The target was a response regulator from Cyclobacteriaceae, possibly just one domain of the protein.

Target sequence: MLAFDSIVLIDDDPINNLINKRLLNRLNLCNEIAEFLEAENALKEIKRLDSDKRLLIFLDINMPIMNGWDFLKKYEQICSHRDDIILMLSSSIDYQDRKKSRMFKPVKGFIEKPLTNQKLFEILPEYVKNE

Starting minibinder: MSRRRRRSLRNLLRNAFARLLRRRRRSGSTPRTVERDLAEIRAEMMRILRRYIRSGGSSSSIRFGLSSGASTSELRRYVREKFRMFARFAREDL

A model of the two together, with the target as the first chain:
Amino acid sequence: MLAFDSIVLIDDDPINNLINKRLLNRLNLCNEIAEFLEAENALKEIKRLDSDKRLLIFLDINMPIMNGWDFLKKYEQICSHRDDIILMLSSSIDYQDRKKSRMFKPVKGFIEKPLTNQKLFEILPEYVKNE
Amino acid sequence: MSRRRRRSLRNLLRNAFARLLRRRRRSGSTPRTVERDLAEIRAEMMRILRRYIRSGGSSSSIRFGLSSGASTSELRRYVREKFRMFARFAREDL
Repeated sequence: MLAFDSIVLIDDDPINNLINKRLLNRLNLCNEIAEFLEAENALKEIKRLDSDKRLLIFLDINMPIMNGWDFLKKYEQICSHRDDIILMLSSSIDYQDRKKSRMFKPVKGFIEKPLTNQKLFEILPEYVKNE
Repeated sequence: MSRRRRRSLRNLLRNAFARLLRRRRRSGSTPRTVERDLAEIRAEMMRILRRYIRSGGSSSSIRFGLSSGASTSELRRYVREKFRMFARFAREDL
């Protein structure tokens, strides 16, 4: 039985989405991975989904128009009924960004790119095995 | 997705990477074949970049703290950085 109904990748660079999707498919966490180049489009789709579906969301911080922080604020306003896990992705570790991310309940991790099996295992050990 | 995003440099490069990944799944991977494939994709990426610049293509989808239009040198730097990222991934995927 899979831990998540879907994985959602939110990153304005489609190359990042391609590479991360290939990695995540190998981990067999769910059968479906959706990619979004714009945070607003991802939010609209998540709002439409049944609340009993559990999502693992990978959220890039730096995006134009609606960045990762803007997404989190809106998600709390309109998706607070959902039981999703959000992992934030950053090109660099910033203590203030890491501290800020903990202010959002669905955020369960803050990961410096690149995403790897080891980094995911460290954050979600009950779902990902480091063998 | 807008027409500008379908024509963006990022999408052209993404499609080149995707074609290589599909080929590798069919033929398998060794360190020698990975390095040959990386050399081929590097050449293809440079051809895509030259064609993109020559066509006057929009750079508005590339955001690196730059002006709304990226210079030729900024575009070359982006392509090199994405090739390095992909190459690291491809070598580790062995």

Every structure and every effect on binding here was computed, so each is a model's presumably sensible estimate and none is a measurement.

## Mutant 1: position 17

The first swap changed the binder's phenylalanine 17 to histidine, and predicted affinity fell sharply. In the starting design, Phe17 on helix 1 had rested against the target's Ile15. With histidine there, the model could no longer place the binder with confidence. Histidine keeps a flat ring but is smaller and more polar, which probably made it a poor partner for the pure hydrocarbon of an isoleucine. The starting sequence remained the best design so far.

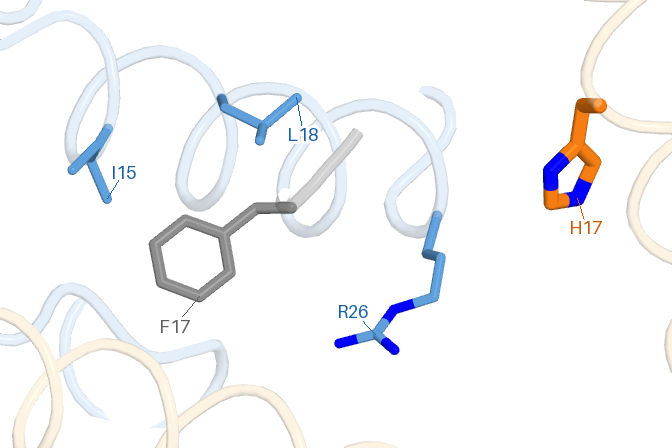
Phenylalanine 17 to histidine, overlaid on the earlier pose near target Ile15, Leu18 and Arg26, with the old side chain gray, the new one orange and the target's residues blue. Throughout, dashed lines are the polar contacts of just the one model drawn; the text goes by what most predictions agree on, which may be fewer bonds.

## Mutant 2: position 13

Changing leucine 13 to phenylalanine was predicted to be very harmful. The binder's Leu13, a helical turn away from Phe17, had also touched the target's Ile15, and this mutant had no reliable binding pose either. Both side chains are hydrophobic, so the likelier problem was shape: a broad, rigid ring may not have fitted where a branched leucine did. Leucine stayed.

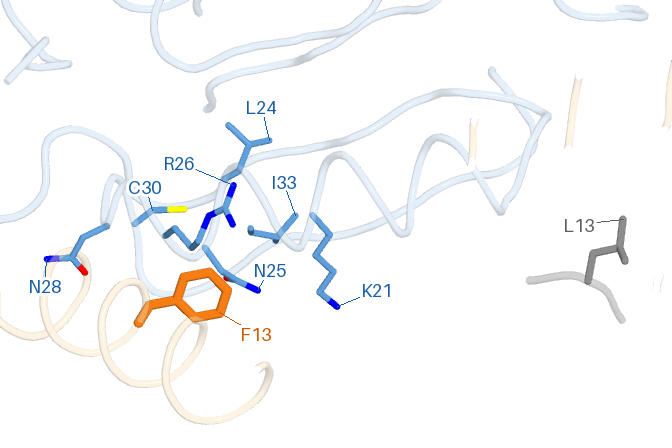
Leucine 13 to phenylalanine, overlaid on the earlier pose, with target Lys21, Leu24, Asn25, Arg26, Asn28, Cys30 and Ile33 drawn.

## Mutant 3: position 86

On helix 3, phenylalanine 86 to leucine left predicted affinity about where it was. The binder's Phe86 had leaned on the target's Ile19, whereas leucine only grazed it. Meanwhile, the binder's Phe17 picked up Ile19 and its Tyr78 reached the target's Ile15, so the neighbors may have made up the difference. The swap was not carried forward.

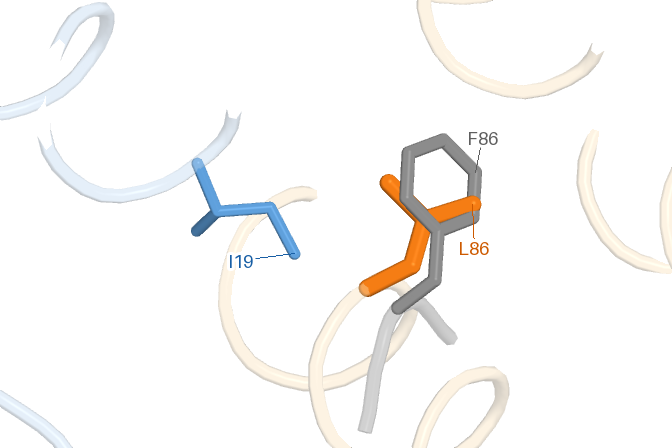
Phenylalanine 86 to leucine, beside target Ile19.

## Mutant 4: position 10

With arginine 10 changed to glutamine, predicted affinity rose. The binder's Arg10, on helix 1, had formed a salt bridge with the target's Asp12, hydrogen-bonded to that residue's backbone, and lain against Asp13 and Pro14. Glutamine kept only the contact with Pro14.

The lost contacts did not explain the gain. One possibility is that a shorter, neutral side chain sat more comfortably here, and that the salt bridge was worth little, as often happens where water competes for the charges. This mutant became the best design so far, and Gln10 was carried forward.

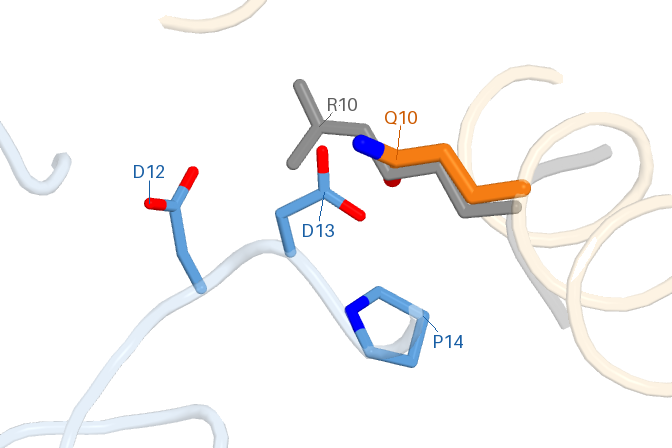
Arginine 10 to glutamine, with target Asp12, Asp13 and Pro14.

## Mutant 5: position 14

Swapping arginine 14 to alanine was computed to be unfavorable. The binder's Arg14, on helix 1, had stretched across the target's Pro14, Ile15 and Leu18, while alanine reached only the proline. Arginine has a long hydrocarbon stem beneath its charged tip, and that stem had probably been covering this nonpolar surface. The arginine was retained.

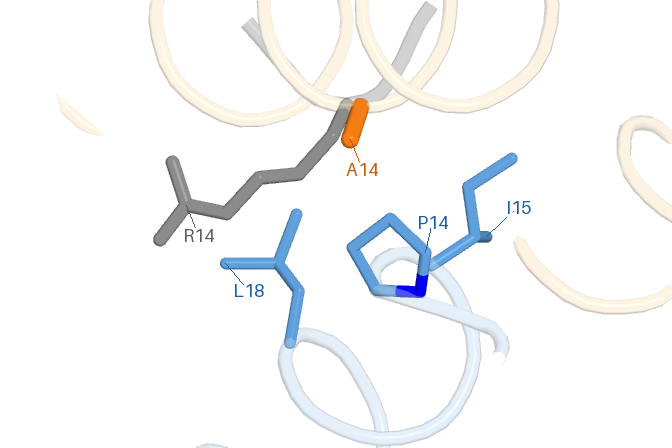
Arginine 14 to alanine, with target Pro14, Ile15 and Leu18.

## Mutant 6: position 17

Phenylalanine 17 to tryptophan brought a steep fall in predicted affinity. Where the binder's phenylalanine had met the target's Ile15, tryptophan gave no dependable arrangement of the two proteins. Since both a smaller ring and a larger one had fared badly, the site seemed to need a close match in size, and perhaps a ring free of polar atoms. Phe17 stayed in place.

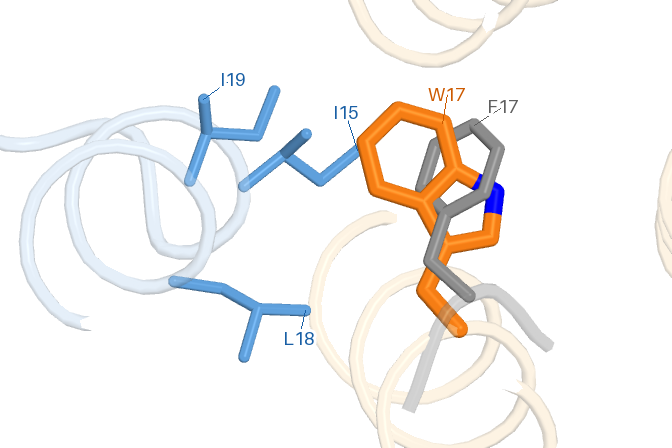
Phenylalanine 17 to tryptophan, with target Ile15, Leu18 and Ile19.

## Mutant 7: position 85

Predicted affinity fell when methionine 85 was changed to isoleucine. In the best design so far, this helix 3 methionine lay against the target's Asn16 and Ile19. Isoleucine held on to Ile19 but traded Asn16 for the target's Pro114, and over on helix 1 the binder's Ala18 lost touch with the target's Leu18. Methionine is slender and flexible, whereas isoleucine branches right beside the backbone, so the stiffer residue may have nudged the binder out of its fit. The swap was dropped.

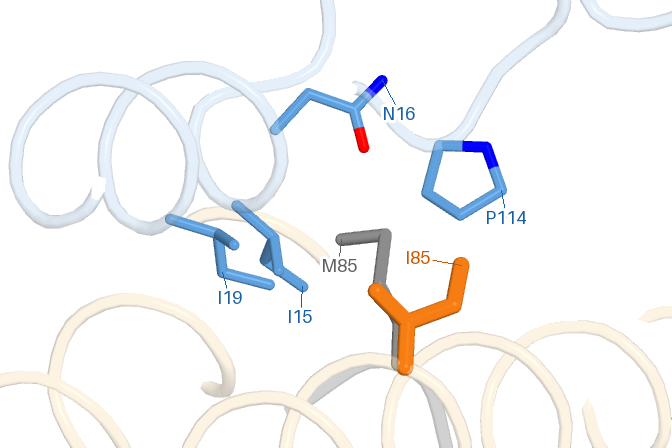
Methionine 85 to isoleucine, with target Ile15, Asn16, Ile19 and Pro114.

## Mutant 8: position 7

Replacing arginine 7 with leucine was predicted to be harmless, though no help. The binder's Arg7, near the start of helix 1, had made a salt bridge with Glu38 in a target loop, and leucine found no lasting partner. That charge pair apparently contributed little, perhaps because it lay at the watery edge of the interface. The best design so far kept its arginine.

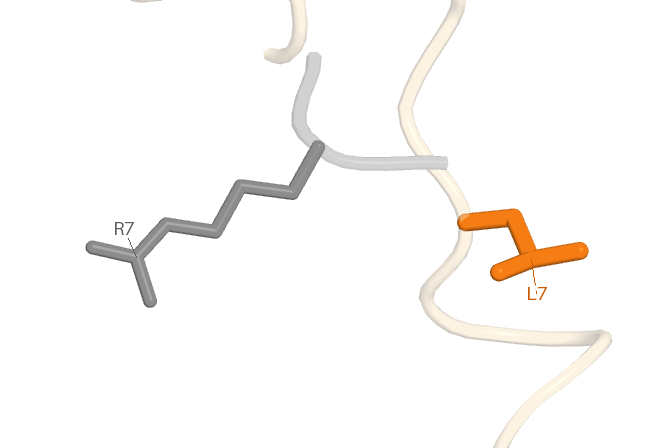
Arginine 7 to leucine, with the old binder overlaid on the new pose and no target residue near enough to draw.

## Mutant 9: position 10

Glutamine 10 to tyrosine was computed to be strongly unfavorable. The binder's Gln10 had sat against the target's Pro14, and with tyrosine the model could not settle on a trustworthy complex. Aromatic rings often stack well on proline, but this position had accepted the flexible, polar arginine and glutamine and seemed unable to accommodate a rigid ring. Glutamine remained.

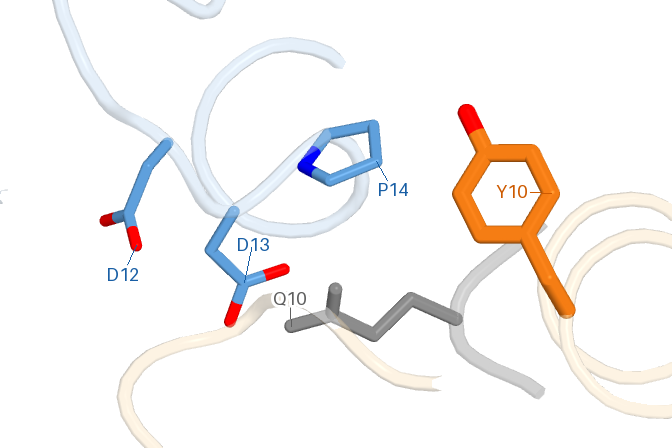
Glutamine 10 to tyrosine, with target Asp12, Asp13 and Pro14.

## Mutant 10: position 89

The swap of phenylalanine 89 to tyrosine was predicted to be helpful. The binder's Phe89, on helix 3, had touched the target's Ile19, Arg22, Leu23 and Arg26, and tyrosine kept all of these except Arg26. Elsewhere, the binder's Gln10 gained a hydrogen bond to the target's Asp13, and its Arg88 came to rest on the target's Pro114.

Tyrosine preserves the ring and adds a hydroxyl, which may suit a spot where nonpolar residues border charged ones. The hydroxyl showed no hydrogen bond to the target, however, so the benefit may have come from a subtle reseating of the binder. This mutant, carrying both Gln10 and Tyr89, became the best design so far.

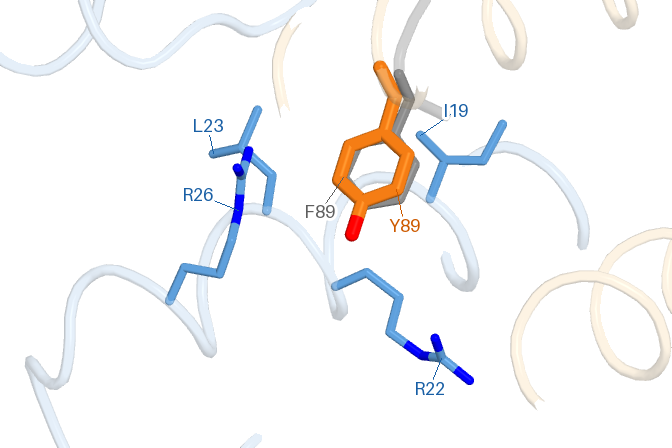
Phenylalanine 89 to tyrosine, with target Ile19, Arg22, Leu23 and Arg26.

## Mutant 11: position 93

Changing aspartate 93 to leucine sent predicted affinity far down. The binder's Asp93, at the end of helix 3, had lain against the target's Arg26 and formed a salt bridge with it. Leucine cannot answer that positive charge, and the mutant's placement became uncertain. Unlike the pair at binder position 7, this one appeared to matter, perhaps by anchoring the end of the helix. Aspartate was kept.

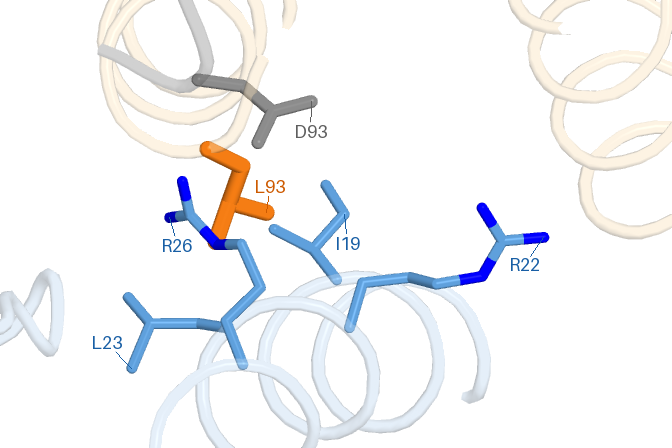
Aspartate 93 to leucine, overlaid on the earlier pose, with target Ile19, Arg22, Leu23 and Arg26.

## Mutant 12: position 14

Arginine 14 to asparagine was predicted to do serious harm. In the best design so far, the binder's Arg14 covered the target's Pro14 and Leu18. Asparagine instead hydrogen-bonded to the target's Asp13 and touched Ile15, and the whole binder shifted.

The binder's Gln10 lost Pro14 and its hydrogen bond to Asp13, now merely resting against the aspartate, and the binder's Leu13 came away from Ile15. New contacts, from binder Phe86 to target Ile15 and a salt bridge from binder Asp93 to target Arg22, did not compensate. Like alanine, asparagine was probably too short to reach Leu18, and its new hydrogen bond may have encouraged a poorer pose. The swap was set aside.

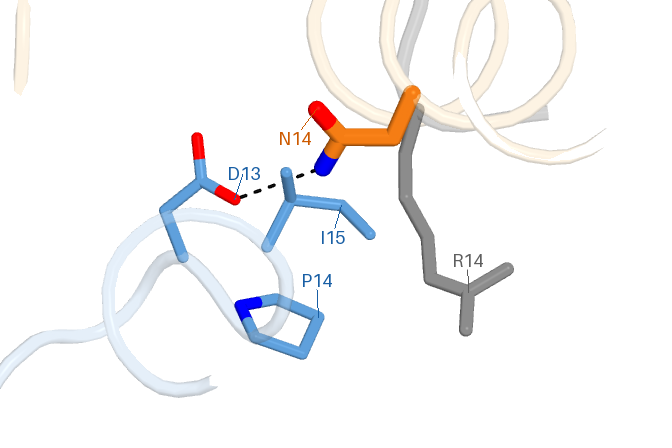
Arginine 14 to asparagine, with the old binder overlaid on the new pose and target Asp13, Pro14 and Ile15 drawn.

## Mutant 13: position 11

Asparagine 11 to leucine made no real difference to predicted affinity. The binder's Asn11, on helix 1, had only brushed the target's Pro14. Leucine made fuller contact with it, and the binder's Arg14 regained the target's Ile15. The extra hydrophobic contact may have been too peripheral to count, and asparagine was retained.

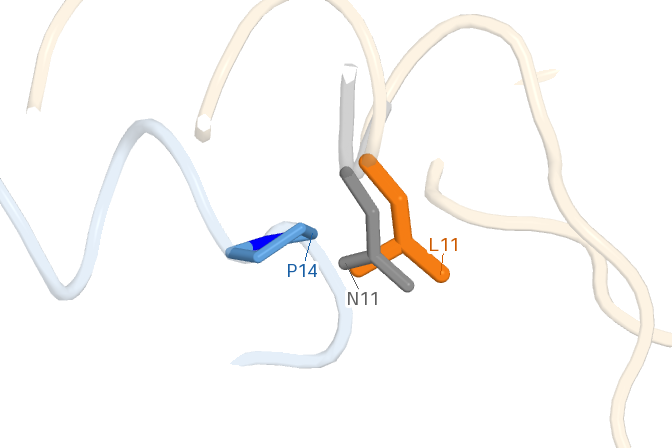
Asparagine 11 to leucine, beside target Pro14.

## Mutant 14: position 22

Predicted affinity dropped on changing the binder's arginine 22 to tyrosine. Neither side chain at this helix 1 position made a persistent contact with the target, and the only change was that the binder's Arg14 again touched the target's Ile15. The contacts therefore offered no explanation, although an effect on the binder's own fold was conceivable. The swap was not adopted.

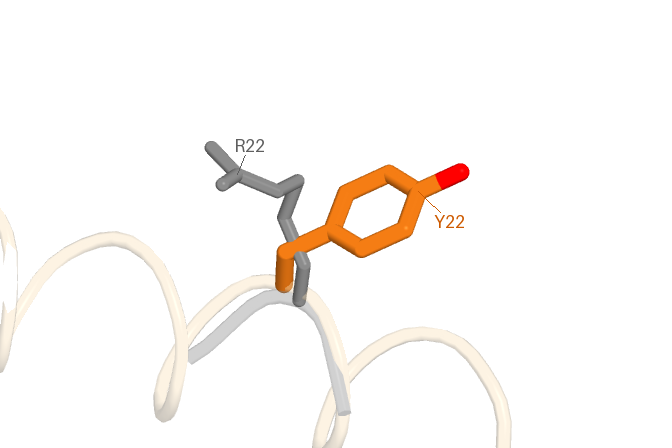
Binder arginine 22 to tyrosine, with no target residue near enough to draw.

## Mutant 15: position 89

Tyrosine 89 to tryptophan was computed to be highly unfavorable. The binder's Tyr89 had covered the target's Ile19, Arg22 and Leu23. Tryptophan kept Ile19 and Arg22 but exchanged Leu23 for Arg26, and the distant hydrogen bond from binder Gln10 to target Asp13 disappeared. Phenylalanine and tyrosine had both reached Leu23, so the larger double ring probably could not settle in the same way. Tyrosine stayed.

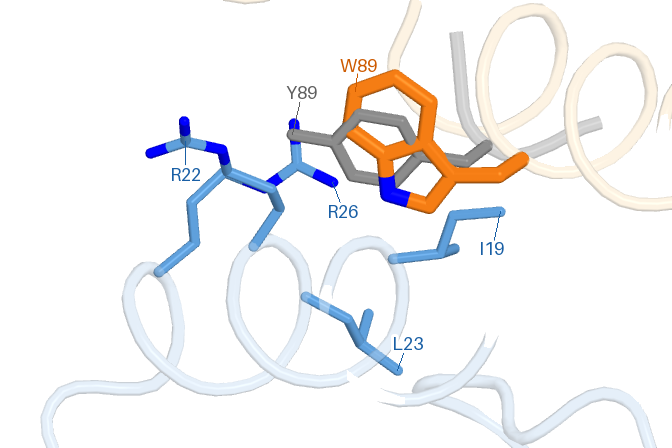
Tyrosine 89 to tryptophan, with target Ile19, Arg22, Leu23 and Arg26.

## Mutant 16: position 17

With phenylalanine 17 swapped to threonine, predicted affinity plunged. The binder's contact from this position to the target's Ile15 was lost, threonine found no stable substitute, and the binder took up a different pose. Small, polar and less suited to a helix, threonine presumably could not fill the space the ring had occupied. Phe17 was kept.

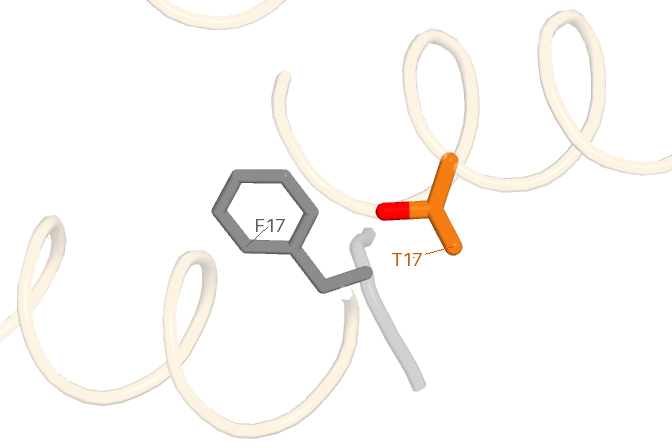
Phenylalanine 17 to threonine, with the old binder overlaid on the new pose and no target residue near enough to draw.

## The resulting design

The best design overall was mutant 10, which combined arginine 10 to glutamine with phenylalanine 89 to tyrosine. Its predicted affinity was far above that of the start, and its interface was modelled with confidence.

Final sequence: MSRRRRRSLQNLLRNAFARLLRRRRRSGSTPRTVERDLAEIRAEMMRILRRYIRSGGSSSSIRFGLSSGASTSELRRYVREKFRMFARYAREDL

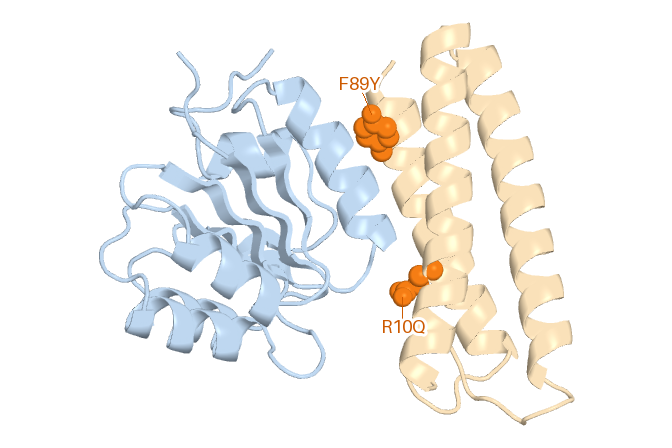
The whole final complex, with the target pale blue, the binder pale orange and the side chains that differ from the start as orange spheres.

## What this target wants

The predictions favored a binder whose helices 1 and 3 closely covered the nonpolar stretch formed by the target's Pro14, Ile15, Leu18, Ile19 and Leu23. On helix 1, that meant Leu13 and Phe17 against Ile15, a long side chain such as Arg14 reaching from Pro14 to Leu18, and the modest, polar Gln10 beside Asp13. On helix 3, it meant flexible Met85 and the single ring of Tyr89 over Ile19, with acidic Asp93 facing the target's Arg26. The binder's Tyr78 and Lys82 also made polar contacts with the target's Asp13, but were never varied.

Leucine was tolerated at binder positions 7, 11 and 86, without predicted gain. The predictions argued against bulkier rings at 10, 13, 17 and 89, smaller polar residues at 17, short side chains at 14, isoleucine at 85, leucine in place of the charge at 93 and, for unclear reasons, tyrosine at 22. Throughout, they favored side chains of fitting size and shape over added bulk or extra contacts.